# Refining a minibinder against Immunity protein 35

The target is Immunity protein 35 of a polymorphic toxin system, and the starting design is a helical minibinder of 92 residues. Nothing here was measured in an experiment: all structures and binding effects are computational predictions.

Target sequence: MTTAPRTTDEALAIARTTFQPLCADGTPATLNVQEFDLGFLIYATFPPTEPPSYGGSHLVISKADGSTMYVPNFPPDSAISLYRRQVGQA

Starting design: SKLPALLVKNLLAARMTAKQLINLIEFMIDQLEDKGDPDYKGAIKALKKLLKDVKKAKKKGKDSQKDLEKVVKKFAKKISDKDAKIILKLFQ

Co-folded model of the target and the binder:
């Protein structure tokens, strides 16, 4: 379906097809990208006027094949660590 | 208290397979054990029970999304608010 992304812009383009966190008023939250050695972590930030949101996920997009995986809403470094465990089965 | 319901929501949000959920629970246990806080002992014990129950469901082939949801919801009914709060700290 998609090729592996090489840049944060390419990762965001893939993310926008499947990952649309919304503010309470129905508008999209801001998507951010944190690149790491195995992929791109995509996560939402919300404006400070938005009430706190609980229960959600981040998206990871693999540099190897462009596959996607949702990971729990941990802080980014922890989410990346979980992703490594999931793909390495460690 | 809404803490157990929030925990269910966070554990199920990524719609993980049984294998992925096992990895998640092991990761959470490791995270809590690394902190070395004796107050976390109850939360770690609760997660180890959940781990055993998910592994049992997987071994029996009862590991659909609905089956895993039932296992996680049963865990949430038994967990204390203190332990749920400790686990929830991992998520933000």
């Amino acid at each position: 379906m998609t090729t592996a992304p090489r840049t944060t812009d390419e990762a965001l383009a893939i993310a926008r097809t499947t990952f649309q966190p919304l503010c309470a008023d129905g508008t999209p939250a801001t998507l951010n990208v944190q690149e790491f050695d195995l992929g791109f972590l995509i996560y939402a930030t919300f404006p400070p006027t938005e009430p706190p949101s609980y229960g959600g996920s981040h998206l990871v997009i693999s540099k190897a094949d462009g596959s996607t995986m949702y990971v729990p809403n941990f802080p980014p470094d922890s989410a990346i660590s979980l992703y490594r465990r999931q793909v390495g089965q460690a | 208290s809404k803490l157990p319901a929030l925990l269910v929501k966070n554990l199920l949000a990524a719609r993980m397979t049984a294998k992925q959920l096992i990895n998640l629970i092991e990761f959470m246990i490791d995270q809590l054990e690394d902190k070395g806080d004796p107050d976390y002992k109850g939360a770690i014990k609760a997660l180890k029970k959940l781990l055993k129950d998910v592994k049992k469901a997987k071994k029996k082939g009862k590991d659909s999304q609905k089956d895993l949801e039932k296992v996680v919801k049963k865990f949430a009914k038994k967990i204390s608010d203190k332990d749920a709060k400790i686990i929830l700290k991992l998520f933000q």

The binder's first helix lies along a target loop at Tyr54, Gly55 and Gly56. Binder Ala14 and Met16, in the following loop, meet the target from Tyr70 to Pro72. The second helix sets Leu24, Phe27 and Met28 against target Phe74, while its polar side chains reach Arg85 and Gln86 on a target helix. Leu90 and Phe91, in the binder's fifth helix, also rest on Phe74. This design is the first lead, and each candidate is made from and compared with the current lead.

1. L24Q leaves predicted affinity about the same. Glutamine touches target Pro72, Phe74 and Leu82 as leucine does, perhaps using the nonpolar stem of its side chain. Binder Ala13 shifts from target Gly56 toward Tyr70, Val71 and Pro72. The change is not kept.

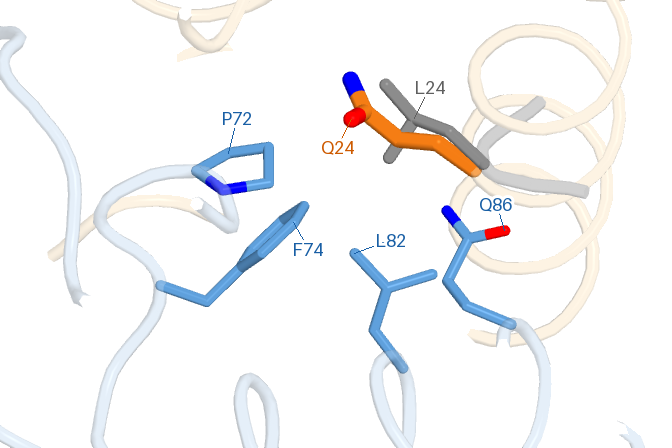
L24Q near target Pro72, Phe74 and Leu82, with the old side chain gray, the new one orange and target residues blue. Throughout, dashed lines are the polar contacts of just the one model drawn; the text goes by what most predictions agree on, which may be fewer bonds.

2. With A13S, the modelled interaction is essentially unchanged. Alanine in the first helix rests against target Gly56; serine contacts Gly55 and hydrogen-bonds to the Gly56 backbone. That bond may only repay the cost of taking a hydroxyl out of water. Alanine stays.

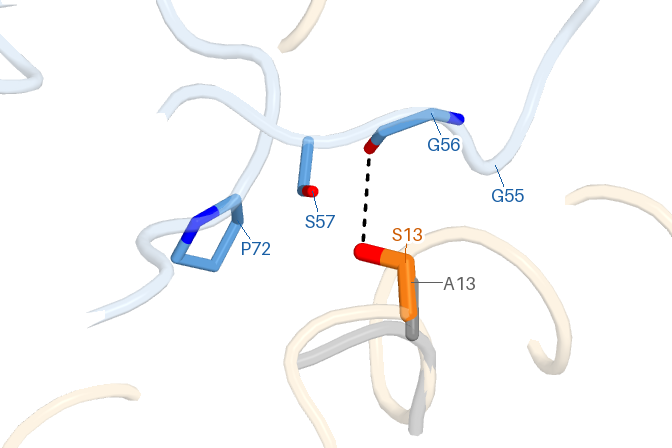
A13S beside target Gly55, Gly56 and Ser57.

3. Combining L6I, N10Q and F91Y gives a better predicted binder. Ile6 keeps leucine's contact with target Tyr54. Where Asn10 only grazes the target, the longer Gln10 hydrogen-bonds to the backbone of its Gly55. Binder Tyr91 stays on target Phe74 and trades Pro72 for Asn73. The new bond plausibly helps, but the contributions cannot be separated. All three changes enter the current lead.

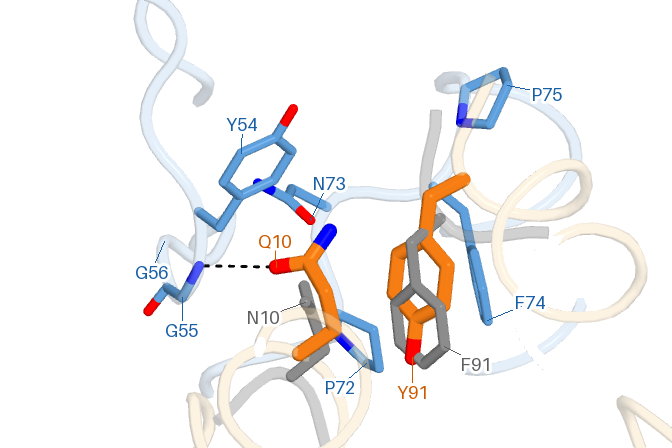
F91Y and N10Q with target Tyr54, Gly55, Asn73 and Phe74.

4. With L24R, M28R and D30E, predicted affinity falls sharply. In the lead, Leu24 and Met28 cover target Phe74, and Asp30 forms a salt bridge with target Arg85. The candidate cannot be placed reliably, so its contacts are unknown. Forcing charged arginines onto a hydrophobic patch is a likely cause, and the set is dropped.

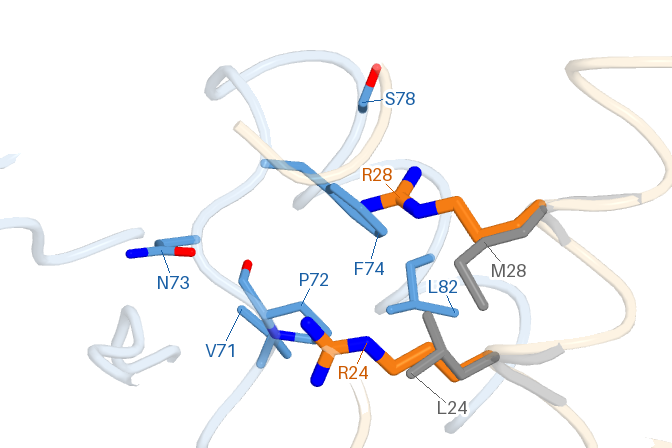
L24R and M28R laid onto the lead's pose, near target Pro72, Phe74 and Leu82.

5. A13G is computed to be favorable. Alanine in the current lead presses against target Gly55, whereas glycine merely brushes that loop. Removing the methyl group may let the helix and loop settle together more comfortably, although no new contact demonstrates this. Gly13 is carried forward.

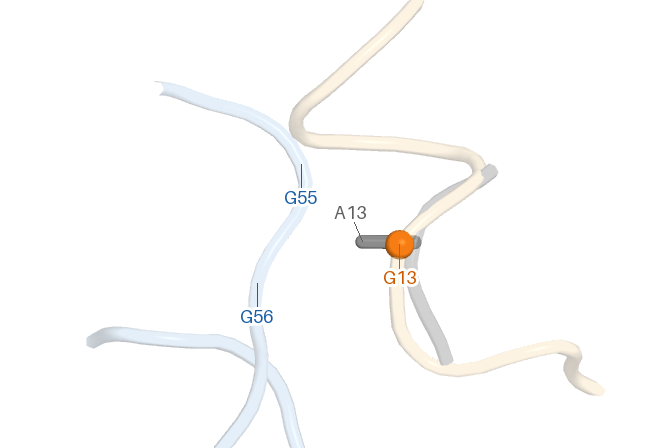
A13G opposite target Gly55 and Gly56.

6. K9A, L24Q and F75M together make little difference to predicted affinity. Binder Ala9 still reaches target Tyr54, suggesting that lysine's length is unnecessary. Gln24 retains target Pro72 and Phe74 and adds Leu82, while binder position 75 makes no lasting contact either way. The salt bridge from binder Glu26 to target Arg85 disappears. The lead stands.

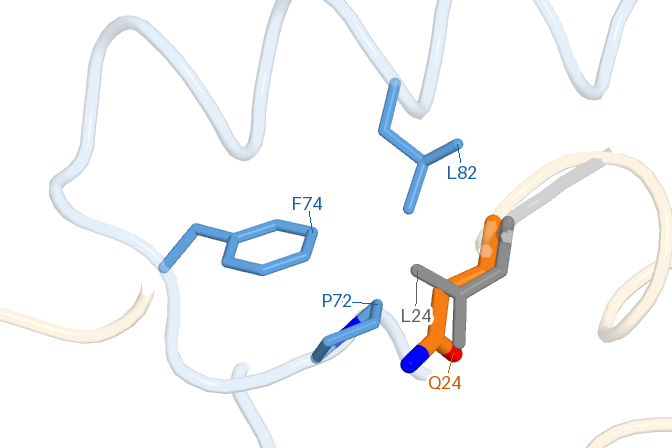
L24Q against target Pro72, Phe74 and Leu82.

7. The candidate carrying K19N, F27V and Y91F is a much poorer predicted binder. Binder Phe27 spans target Phe74, Ser78, Ser81, Leu82 and Arg85, but the shorter valine misses the serines. Asn19 loses lysine's hydrogen bond to the target Gln89 backbone, and Phe91 returns from target Asn73 to Pro72. Losing the ring at 27 may matter most, though it is not tested alone. None is kept.

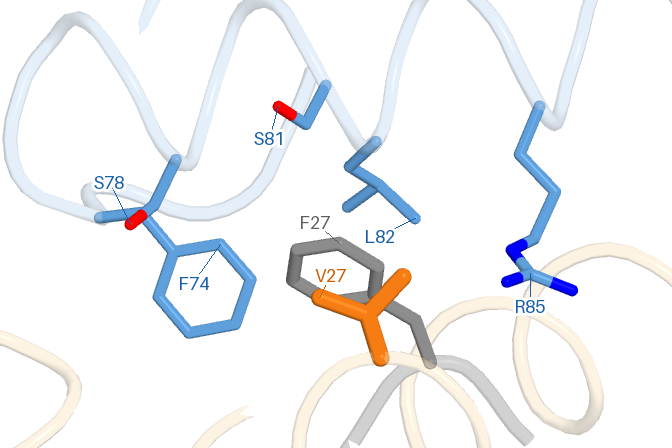
F27V with target Phe74, Ser78, Ser81, Leu82 and Arg85.

8. When L24Q is made alone on the current lead, the modelled interaction gets weaker. Glutamine still touches target Pro72 and Phe74, but binder Gln20 loses its backbone hydrogen bond to target Gln86, and binder Asn23 leaves target Arg85. An amide here seems a marginal fit whose cost depends on the surrounding sequence. Leucine remains.

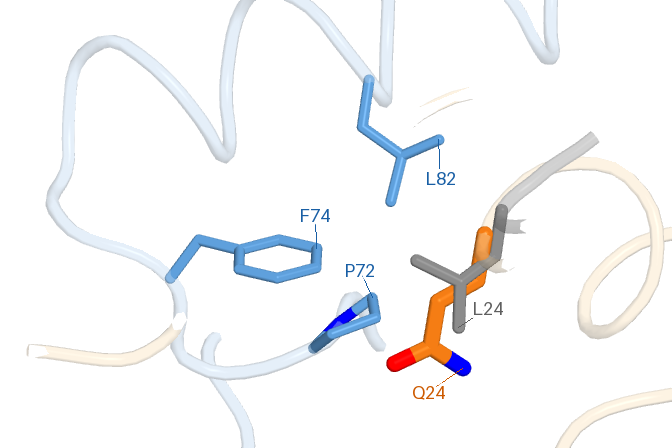
L24Q facing target Pro72, Phe74 and Leu82.

9. I6M, N23Y and F27Q are computed to be strongly unfavorable together. No dependable binding arrangement emerges. The changes replace isoleucine on target Tyr54, the asparagine that hydrogen-bonds to target Gln86, and the ring lying between target Phe74 and Arg85. Lost hydrophobic packing or a crowded tyrosine could be responsible, and the candidate is discarded.

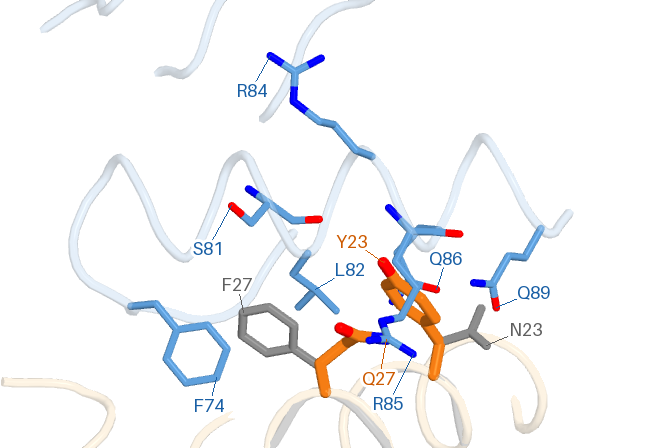
F27Q and N23Y superimposed on the lead's pose, near target Phe74, Arg85 and Gln86.

10. After A14R, F27M and Q92Y, predicted affinity falls steeply. Binder Arg14 hydrogen-bonds to target Tyr70 but gives up alanine's packing against Val71 and Pro72. Met27 lacks the ring's contacts with target Ser78 and Arg85, and the terminal Tyr92 finds no stable partner. Reduced packing probably outweighs the new bond, and the lead is retained.

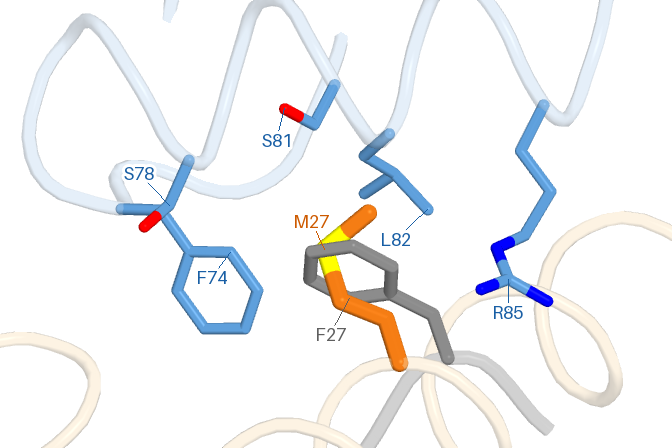
F27M among target Phe74, Ser78, Leu82 and Arg85.

11. K2N has no appreciable effect on the modelled interaction. Neither lysine nor asparagine engages the target consistently from this end of the first helix, which fits the result. Lysine stays.

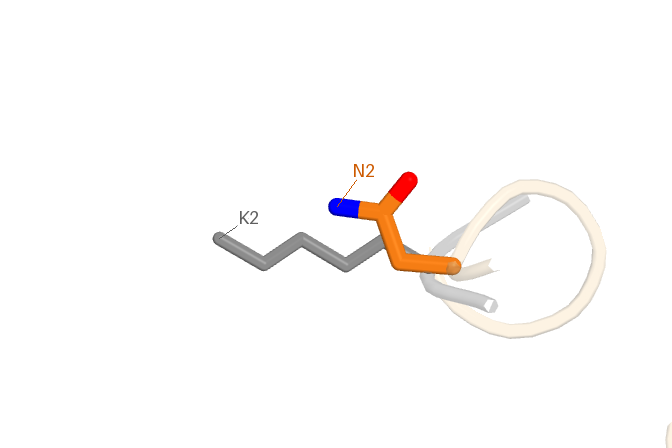
K2N, with no target residue close enough to draw.

12. With G13S, E26Q and F27S, the modelled interaction gets much weaker. Binder Ser13 puts a side chain back against target Gly55. Neutral Gln26 touches target Arg85 without glutamate's salt bridge, and little Ser27 hardly reaches the surface phenylalanine covers. The resulting gap is a likely contributor. All three are dropped.

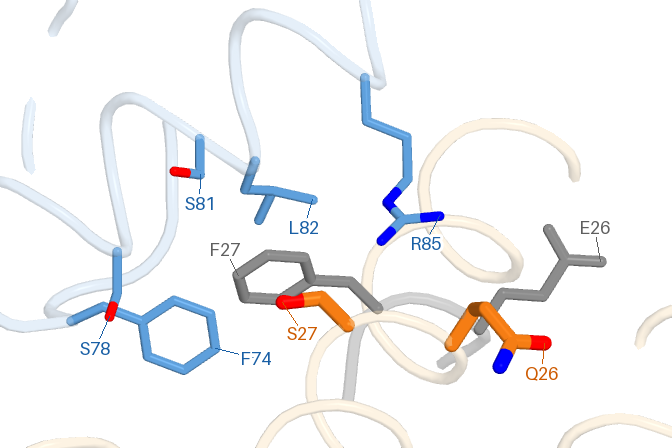
F27S and E26Q near target Phe74, Leu82 and Arg85.

13. A14I, M16Q and E26D yield a comparable predicted binder. Ile14 preserves alanine's contacts with target Tyr70, Val71 and Pro72, suggesting room for a larger nonpolar group. Asp26 maintains the salt bridge to target Arg85, while Gln16 loses methionine's contact with target Pro72. The lead is unchanged.

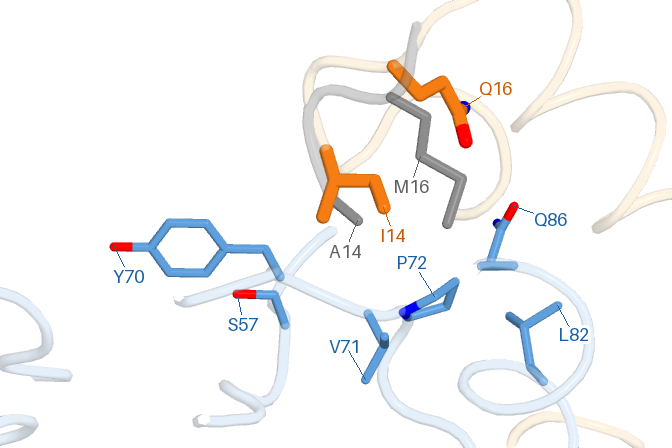
A14I and M16Q beside target Tyr70, Val71 and Pro72.

14. R15G makes a poorer predicted binder. Neither residue holds a contact with the target, so direct interactions do not explain it. Glycine may loosen the binder loop, consistent with neighboring Ala14 slipping off target Val71. Arginine is retained.

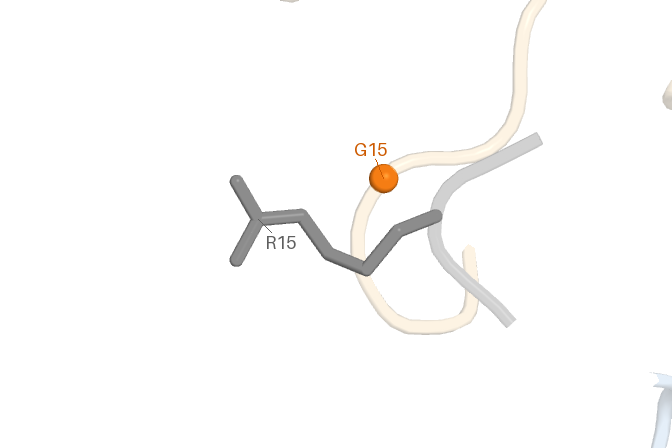
R15G, with no target residue within drawing range.

15. Predicted affinity falls with Q10K, A14P and K19Q. Binder Lys10 keeps target Tyr54 but loses the hydrogen bond to Gly55. Pro14 exchanges target Tyr70 and Val71 for Ser57, possibly because proline constrains the loop, and Gln19 lets go of target Gln89. These changes are not adopted.

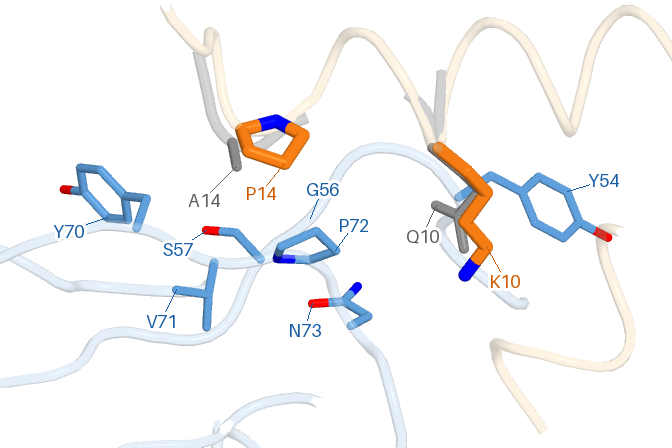
A14P and Q10K with target Tyr54, Ser57, Tyr70 and Pro72.

16. The set Q10K, K19E and Q31E is computed to be highly unfavorable. Hydrogen bonds to the backbone of target Gly55 and Gln89 vanish again, as does binder Glu26's salt bridge. Glu31 loses glutamine's faint contact with target Ser78. New charges without partners may add to the cost. The lead stands.

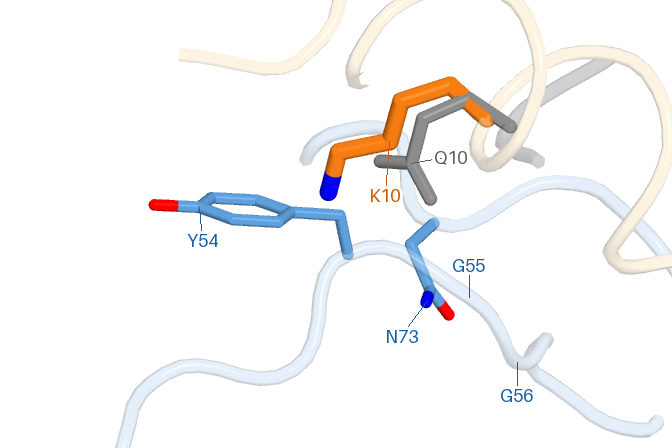
Q10K near target Tyr54, Gly55 and Asn73.

17. With K9A, L24M and K89G, predicted affinity rises. Binder Met24 keeps target Pro72 and Phe74 and also reaches Leu82. Ala9 stays on target Tyr54, binder position 89 remains without a stable contact, and Glu26's salt bridge is lost. Candidate 6 has similar contacts with glutamine at 24 and no gain, so methionine's nonpolar character may help, though K89G could also contribute. This becomes the current lead.

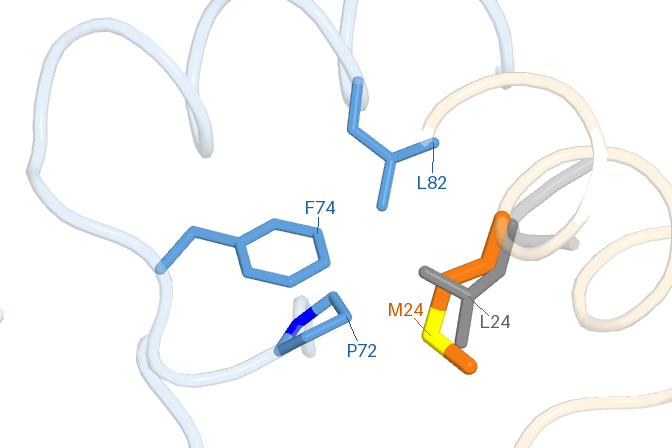
L24M against target Pro72, Phe74 and Leu82.

18. A14K, F27N and L90V produce a far poorer predicted binder. Its position on the target is too uncertain to read contacts from. Binder Leu90 only skims the target in the lead, so suspicion falls on putting a charge at 14 and a small amide at 27, both sites of nonpolar packing. The set is discarded.

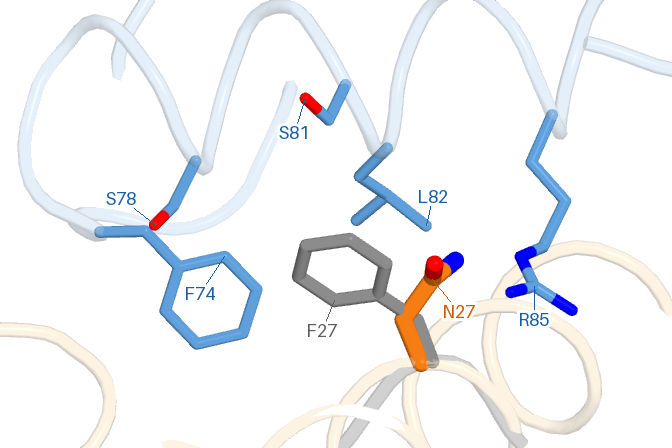
F27N overlaid on the lead's pose, near target Phe74, Leu82 and Arg85.

19. The modelled interaction gets weaker with A14L, F27M and Q92R. Binder Leu14 adds target Ser57 to alanine's contacts, Met27 reaches the same residues as phenylalanine, and Arg92 stays peripheral. Elsewhere, binder Ala9 leaves target Tyr54 and binder Tyr91 leaves target Asn73. A flexible chain may touch the same surface as a flat ring yet fill it less well. The lead is kept.

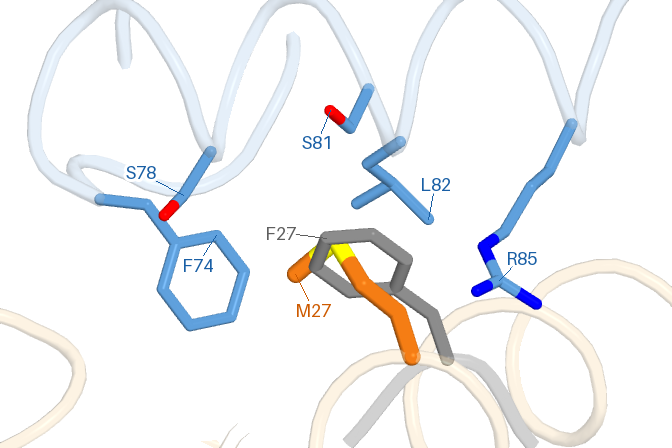
F27M beside target Phe74, Ser78, Ser81, Leu82 and Arg85.

The best design is candidate 17, carrying L6I, K9A, N10Q, A13G, L24M, K89G and F91Y. It is a far better predicted binder than the start, and its interface is modelled with confidence.

Final design: SKLPAILVAQLLGARMTAKQLINMIEFMIDQLEDKGDPDYKGAIKALKKLLKDVKKAKKKGKDSQKDLEKVVKKFAKKISDKDAKIILGLYQ

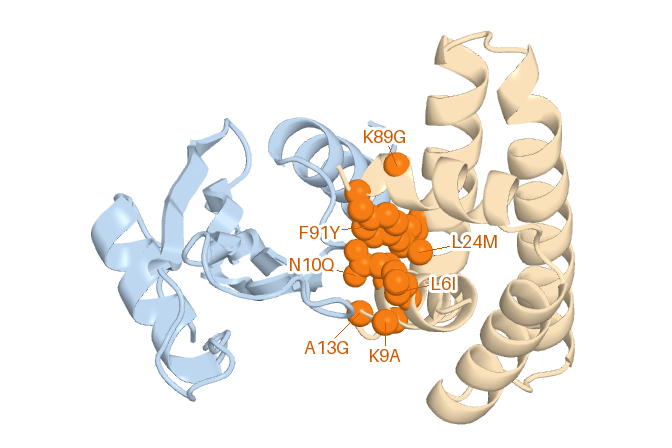
The final complex, with the target pale blue, the binder pale orange and side chains that differ from the start as orange spheres.

The predictions favor a hydrophobic cluster around target Pro72, Phe74 and Leu82, supplied by binder Met16, Met24, Phe27, Met28 and Tyr91. Phenylalanine at 27 looks especially worth keeping: every candidate replacing it fares worse, although each carries other changes too. Along the target's Tyr54 loop, the favored combination is nonpolar residues at binder positions 6 and 9, glutamine at 10 to reach the backbone, and glycine at 13. Position 14 suits alanine and appears to tolerate isoleucine.

At the polar edge, the favored design pairs binder Gln20 and Asn23 with target Gln86, and binder Asp30 with target Arg85; the salt bridge from position 26 appears dispensable. The predictions argue against charges in the hydrophobic cluster, small or polar residues at 27, glycine at 15, and combinations that put lysine at 10 or a proline or positive charge at 14.